A tryptophan sat amid the phenylalanines, leucines and isoleucines of this largely helical site on a bacterial acyltransferase, with a few basic and polar side chains around them.

Target sequence: MSGKTLFDKYSVLITLCIRFAKCFPKKFRKMMLEHNRYKNGIIGIAIRYIWLASLAKSIGKNVSVFPMVLIKYPENLEIGDNVSIQSMCVIAAAGGIKIGNDVSIAYGTTVLSTTHTFEKCDTPIKYQTIESKTTTINNDNWIGCNVTIIGGCTIGEGSVIGANSTVTKNIPPFSVAVGSPAKVIKCRK

Starting minibinder, 67 residues: GRDRRIARAILESFAKDAKRFSDDDDRERNLRALEELFEEVYARANGDQRPFVREIYEVMFDAIKRR

Predicted structure:
């Protein structure tokens, strides 16, 4: 059963569970989201959605978080409709992450939203300031496996990011980008 | 059928999570909040939904109330 079918058939149950989940303290809800990282199958997708939806800044319908996804600071995460986040992804939303509608994020991808400054040469980098840099993945994006998206990047709608790419700068809409650093190699039109 | 079985499995998985809540000071506040939520949701539910809403509430209440 796909995530879309899950939301179509069980939307009333899921919505009620989300409302009940919000009756628990935020710390507990984060613990339950983390506890369910390993749960397989459609039940796992449903339960992670319930706890995530109780935490996220905003979340749409038909959002599938597959097993072994690490979501840090879910309260700063905005997700639209019809989104899949495949296994072993890291979504580090300390600086804010916005994901649009109809987005697929393939296995092992890391989305960042902070960076250290390294302007000073007389202070170890680890002690320099951490800056929040909101990352945005716009609608209708296919993000390949093992991609790293550096904090502060905006990926334009309708784009494809090839597997093993490192996105270090904004990607225009309707682009195919690959490589490390990612470069646009084709426009979809 | 299969749809009922899947819905029950989701509910039971959620209830198992809720049972892990053990903070005594927050328990009574959460129970009061759940009762208020149930009253609101039940009032808006149609006849087909009401038994299901009641089942969800009873599972959640038992999980939080548990000694």
């Amino acid at each position: 059963m796909s995530g879309k079918t899950l939301f179509d058939k069980y939307s009333v149950l899921i919505t009620l569970c989300i409302r009940f989940a919000k009756c628990f303290p935020k710390k507990f809800r984060k613990m339950m989201l983390e506890h369910n990282r390993y749960k397989n199958g459609i039940i796992g997708i449903a339960i992670r959605y319930i706890w995530l939806a109780s935490l996220a800044k905003s979340i749409g319908k038909n959002v599938s978080v597959f097993p072994m996804v690490l979501i840090k600071y879910p309260e700063n995460l905005e997700i639209g409709d019809n989104v899949s986040i495949q296994s072993m992804c890291v979504i580090a939303a300390a600086g804010g992450i916005k994901i649009g509608n109809d987005v697929s994020i393939a296995y092992g991808t890391t989305v960042l939203s902070t960076t250290h400054t390294f302007e000073k040469c007389d202070t170890p980098i680890k002690y320099q300031t951490i800056e929040s840099k909101t990352t945005t993945i716009n609608n209708d994006n296919w993000i390949g496996c093992n991609v790293t998206i550096i904090g502060g990047c905006t990926i334009g709608e309708g784009s494809v990011i090839g597997a093993n790419s490192t996105v270090t700068k904004n990607i225009p809409p309707f682009s195919v980008a690959v490589g490390s650093p990612a470069k646009v190699i084709k426009c979809r039109k | 059928g299969r749809d009922r079985r899947i819905a029950r499995a989701i509910l039971e998985s959620f209830a198992k999570d809720a049972k892990r809540f053990s903070d005594d000071d927050d328990r009574e506040r959460n129970l009061r909040a759940l009762e208020e939520l149930f009253e609101e949701v039940y009032a808006r539910a149609n006849g087909d939904q009401r038994p299901f809403v009641r089942e969800i509430y009873e599972v959640m209440f038992d999980a939080i109330k548990r000694r």

Every structure and outcome here was computed rather than measured, with each mutation judged by how a predictive model rated the interface.

The tryptophan was target W51. At the start, the binder's first helix placed F14 and D17 against it, the second helix ran past target R19 and F20, and the third covered target L13 and L16. All mutations below were made in the binder.

## Variant 1: F14L+D17E

F14L+D17E, both in the first helix, ranked far lower than the starting design, which remained the running best. Binder F14 had nestled among target C17, F20, A21, I47, I50 and W51, while D17 hydrogen-bonded to target N36 and W51. The model could not place the variant reliably, so there were no new contacts to read. Leucine may have underfilled the pocket, or the longer glutamate may have overshot its partners.

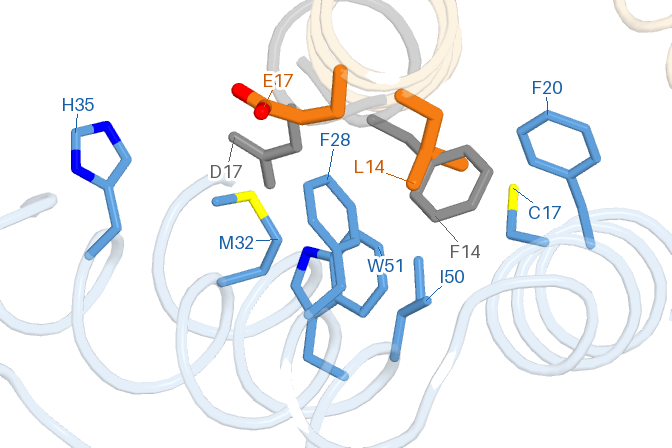
F14L+D17E near target F20, M32, I50 and W51, with old side chains in gray, new ones in orange and target residues in blue. Each close-up shows one of several predicted models, with close polar atoms joined by dashes; the description keeps to bonds found in a majority of the models.

## Variant 2: I10L+A18I

With I10L+A18I, the modelled interface improved, and this became the running best. Binder L10 gave up target Y10, kept L13 and A46, and reached I43, I47 and I50. Two turns along, A18 had met only target F24, whereas I18 also met F20 and W51. Binder D17 let go of target M32 and W51, while F21 gained target M32 and H35. Fuller hydrophobic coverage probably helped, though neither mutation was tested alone.

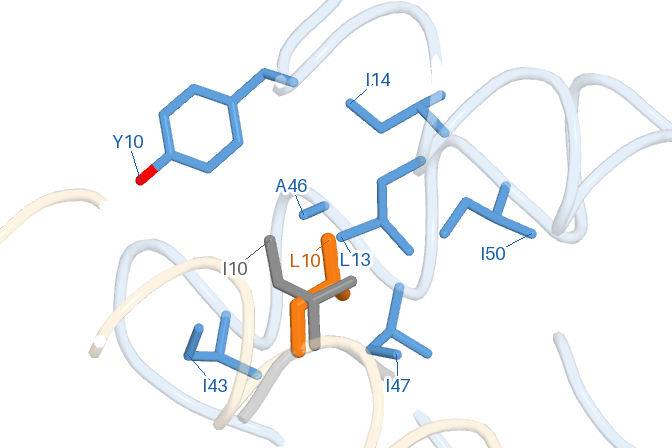
I10L among target Y10, L13, I43, A46, I47 and I50.

## Variant 3: L10I+I18F

L10I+I18F was predicted to bind much more weakly and was dropped. Restoring isoleucine at binder position 10 cost its contacts with target I43, I47 and I50. F18 kept the partners of I18 and added target F28, but binder F14 lost target I47. The ring's longer reach evidently could not make up for the retreat at position 10, and its bulk may itself have been a liability.

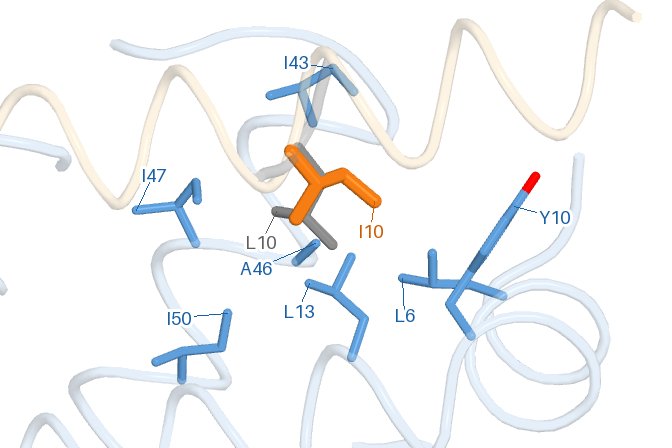
L10I beside target L13, I43, A46, I47 and I50.

## Variant 4: I18V+L34E

The modelled interface deteriorated sharply with I18V+L34E, leaving the running best unchanged. Valine, one carbon shorter, held target F24 but fell short of F20 and W51. In the second helix, L34 had rested on target F20, whereas E34 touched C23 and formed a salt bridge with R19. Both mutations thus uncovered the target's F20 ring, a loss the new charge pair apparently did not repay.

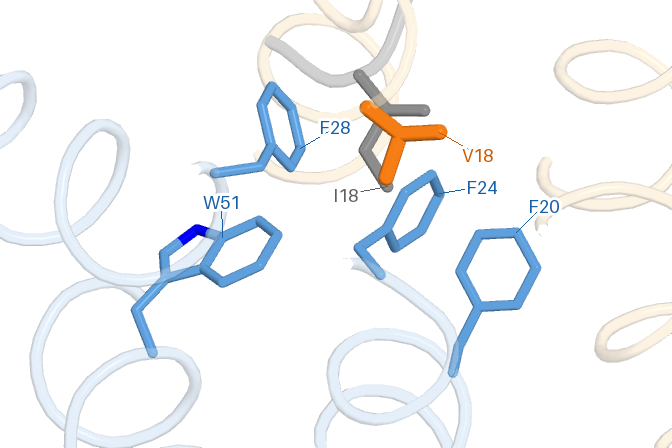
I18V with target F20, F24, F28 and W51.

## Variant 5: F14M+I18L

By the model, F14M+I18L was far less likely to bind, and it was not kept. Binder M14 retained target C17, I50 and W51 but lost A21 and I47. L18 still met target F20 and F24 but exchanged W51 for F28. A flexible methionine may be a poor substitute for a flat ring, and leucine branches differently from isoleucine, so shape seemed to matter as well as hydrophobicity.

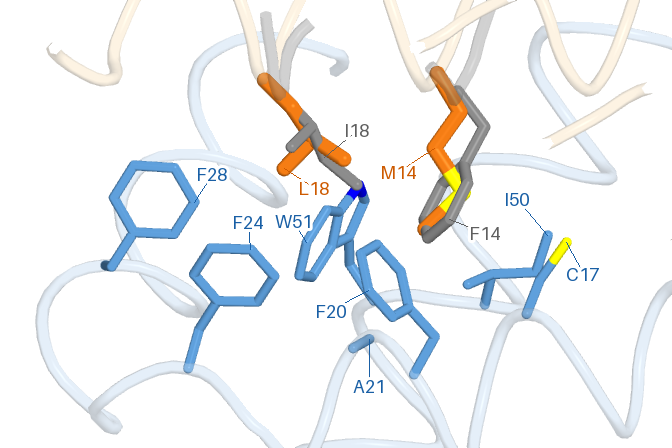
F14M+I18L among target C17, F20, F24, F28, I50 and W51.

## Variant 6: D24P

D24P ranked higher and was carried forward. Neither aspartate nor proline made a lasting contact with the target, so the contacts did not explain the gain. The position lay at the start of the binder's second helix, where proline is often well tolerated, and its restricted backbone may have steadied the turn out of the first helix.

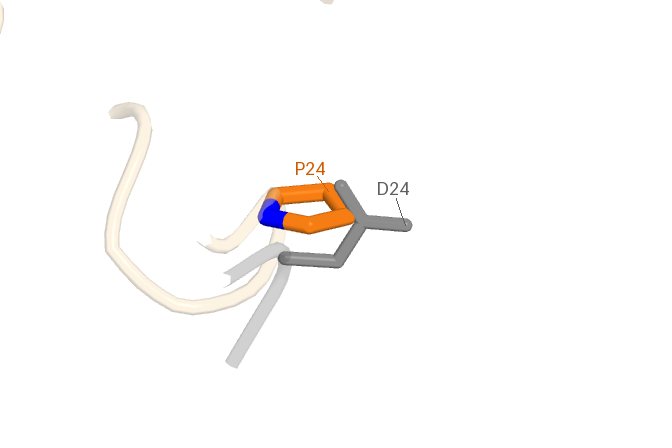
D24P in the binder, with no target residue near enough to be drawn.

## Variant 7: S13G+F21I

S13G+F21I ranked far below the running best and was discarded. Binder S13 had only grazed target K39, I43 and I47, while F21 lay against target F28, M32 and H35. No dependable bound arrangement emerged for the variant. Glycine could have loosened the first helix, and isoleucine could have been too short to replace the ring.

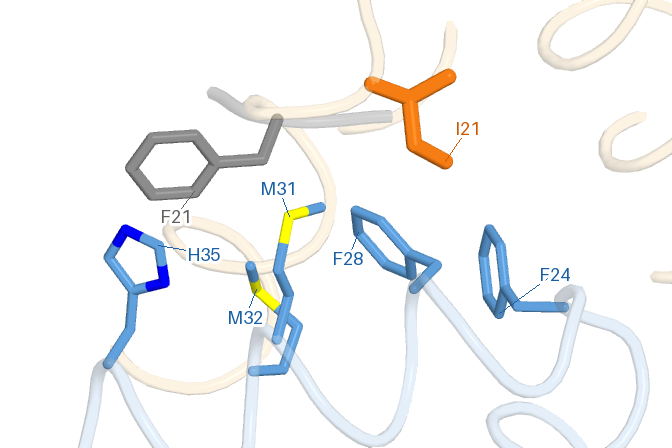
F21I near target F24, F28, M31, M32 and H35.

## Variant 8: S22L+I56M

Much weaker binding was predicted for S22L+I56M, so the running best stood. In the loop after the binder's first helix, S22 had touched target F28, and leucine met F24 instead. In the third helix, M56 kept target L16 but traded L13 for C17. Leucine may have suited the turn less well than a small polar serine, but this pair alone could not assign the blame.

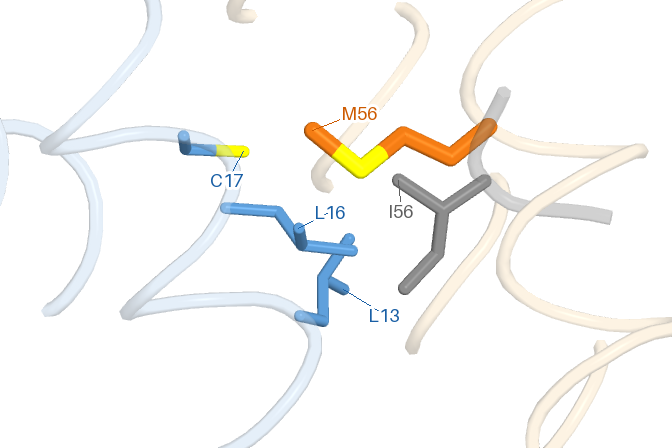
I56M beside target L13, L16 and C17.

## Variant 9: L37R+V41E

L37R+V41E, in the second helix, made the modelled interface deteriorate badly and was set aside. Compared with leucine, binder R37 lost target L16 but gained C23 and a hydrogen bond to the backbone of R19. Where V41 had skimmed target L16 and R19, E41 pressed against both and formed a salt bridge with R19. Binder E40 lost its own bridge to that arginine, and I18 lost target F20. The bridge had merely changed hands, probably at the cost of putting charges against a nonpolar surface.

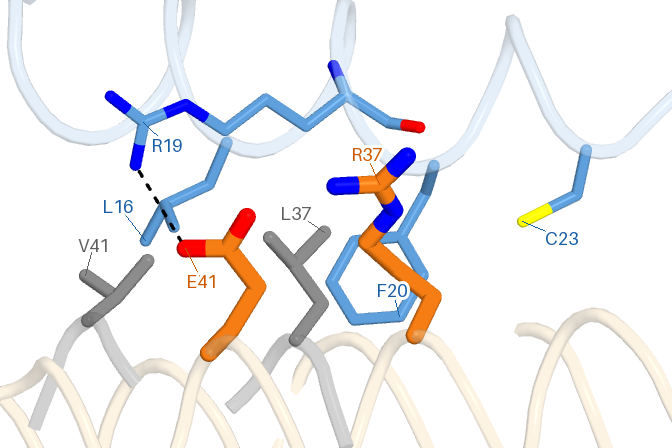
L37R+V41E facing target L16, R19, F20 and C23.

## Variant 10: F21A+I56M

F21A+I56M ranked lower and was not adopted. Alanine at binder position 21 touched target F24 and F28 but no longer reached M32 and H35. M56 kept the same partners as isoleucine, target L13 and L16. The missing ring was therefore the likelier cause, perhaps cushioned by binder D17 regaining its hydrogen bond to target W51.

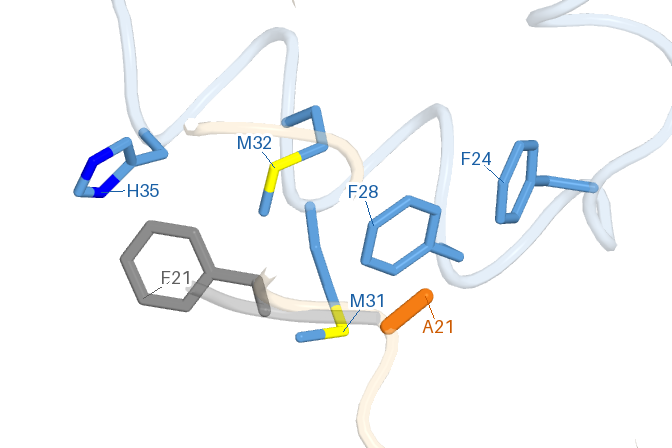
F21A with target F24, F28, M31, M32 and H35.

## Variant 11: F52I

F52I left the ranking essentially unchanged, and the running best kept its phenylalanine. That third-helix ring had leaned on target K9 and L13, whereas isoleucine touched V12. This part of the site seemed to accept either hydrophobic shape.

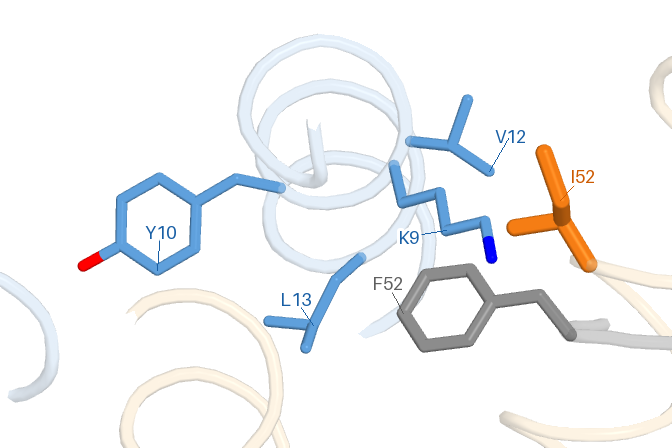
F52I near target K9, Y10, V12 and L13.

## Variant 12: A9F+E40W

A9F+E40W was much less likely to bind, by the model, and went no further. Despite its size, F9 in the binder's first helix only brushed target I43, as alanine had. W40 lay against target R19 but could not supply glutamate's salt bridge. The variant plausibly suffered from losing that charge pair while adding rings that found little to cover.

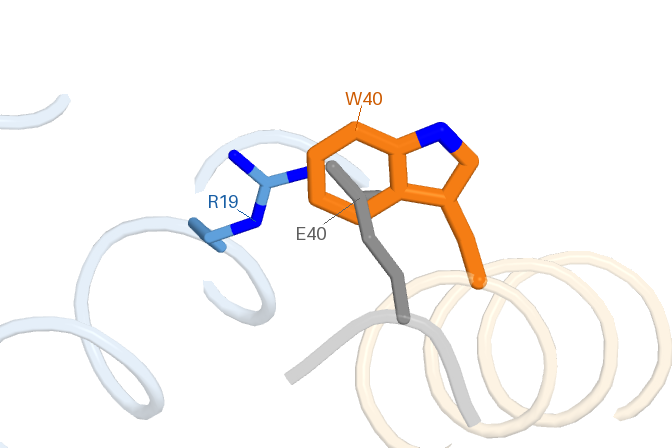
E40W beside target R19.

## Variant 13: D3E

With D3E, the modelled interface was about as good as before, and the mutation was not retained. Near the binder's N-terminus, D3 had been touching target L6. The longer glutamate formed a salt bridge with target K9 and met Y10, including through a backbone hydrogen bond, while binder F52 lost target K9. Polar contacts at an edge compete with water, which may be why they brought no clear gain.

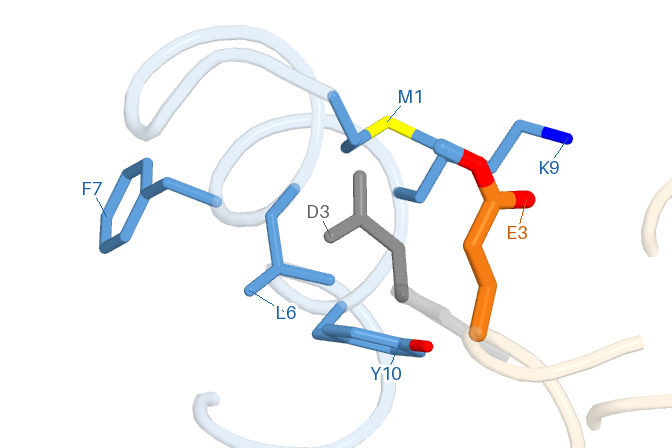
D3E near target L6, K9 and Y10.

## Variant 14: Q49E+I56M

Q49E+I56M, both in the third helix, was predicted to bind more tightly and became the running best. Binder Q49 had grazed target D8 and V12, and E49 grazed only V12. M56 kept target L13 but left L16. Elsewhere, binder D3 gained a salt bridge to target K9 and F52 reached target Y10, while L10 lost target L13 and F14 lost target I47.

These exchanges did not clearly explain the gain, although added negative charge may have suited a site bearing lysine and arginine. Since I56M had also appeared in two lower-ranked variants, the outcome seemed to depend on its partner mutation.

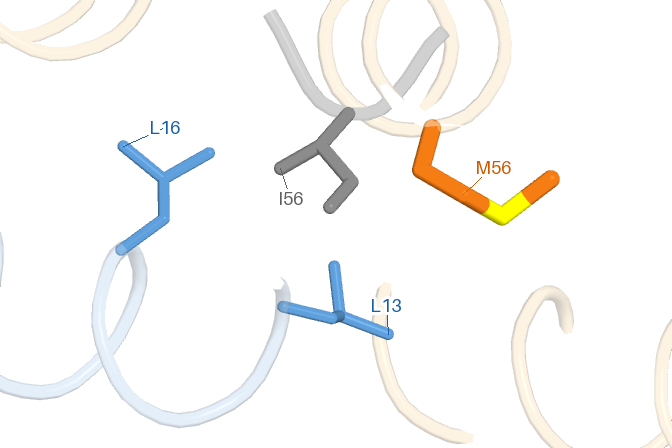
I56M with target L13 and L16.

## Variant 15: A33Y+E40Y

A33Y+E40Y ranked lower and did not replace the running best. In the binder's second helix, Y33 settled against target C23, which alanine had scarcely reached. Y40, however, gave up the salt bridge to target R19 and found no consistent partner. As with E40W, losing the charge pair was a plausible cause, though it was not isolated.

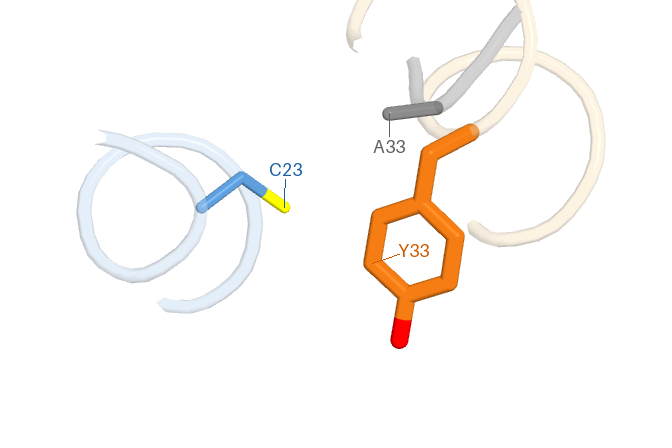
A33Y beside target C23.

## The resulting design

The overall best was variant 14, which carried I10L+A18I+D24P+Q49E+I56M. It ranked far higher than the starting design, and its interface was predicted with confidence.

Final sequence: GRDRRIARALLESFAKDIKRFSDPDDRERNLRALEELFEEVYARANGDERPFVREMYEVMFDAIKRR

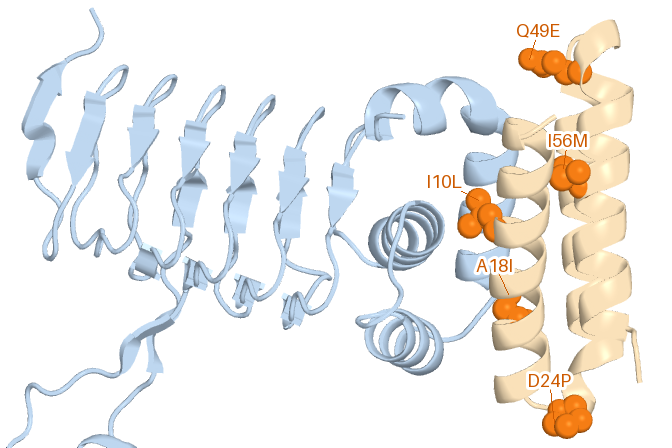
The whole final complex, with the target in pale blue, the binder in pale orange and side chains that differ from the start as orange spheres.

The predictions favored a closely fitted hydrophobic face on the binder's first helix. This meant leucine at 10 against target I43, A46 and I47, phenylalanine at 14 against C17, F20, I50 and W51, isoleucine at 18 against F20, F24 and W51, and phenylalanine at 21 against F28, M31, M32 and H35. Binder leucines at 34 and 37 also covered target F20. Around this core, binder D17 hydrogen-bonded to target N36, and acids at 3 and 40 paired with target K9 and R19. Proline was preferred at 24, away from the target, and glutamate at 49 together with methionine at 56. Position 3 accepted either acid, and 52 either phenylalanine or isoleucine.

Most of the warnings came from paired mutations and so were less certain for any one position. The predictions disfavored removing the rings at 14 and 21, reshaping the isoleucine at 18, putting charges at 34, 37 and 41, and exchanging the glutamate at 40 for an aromatic side chain.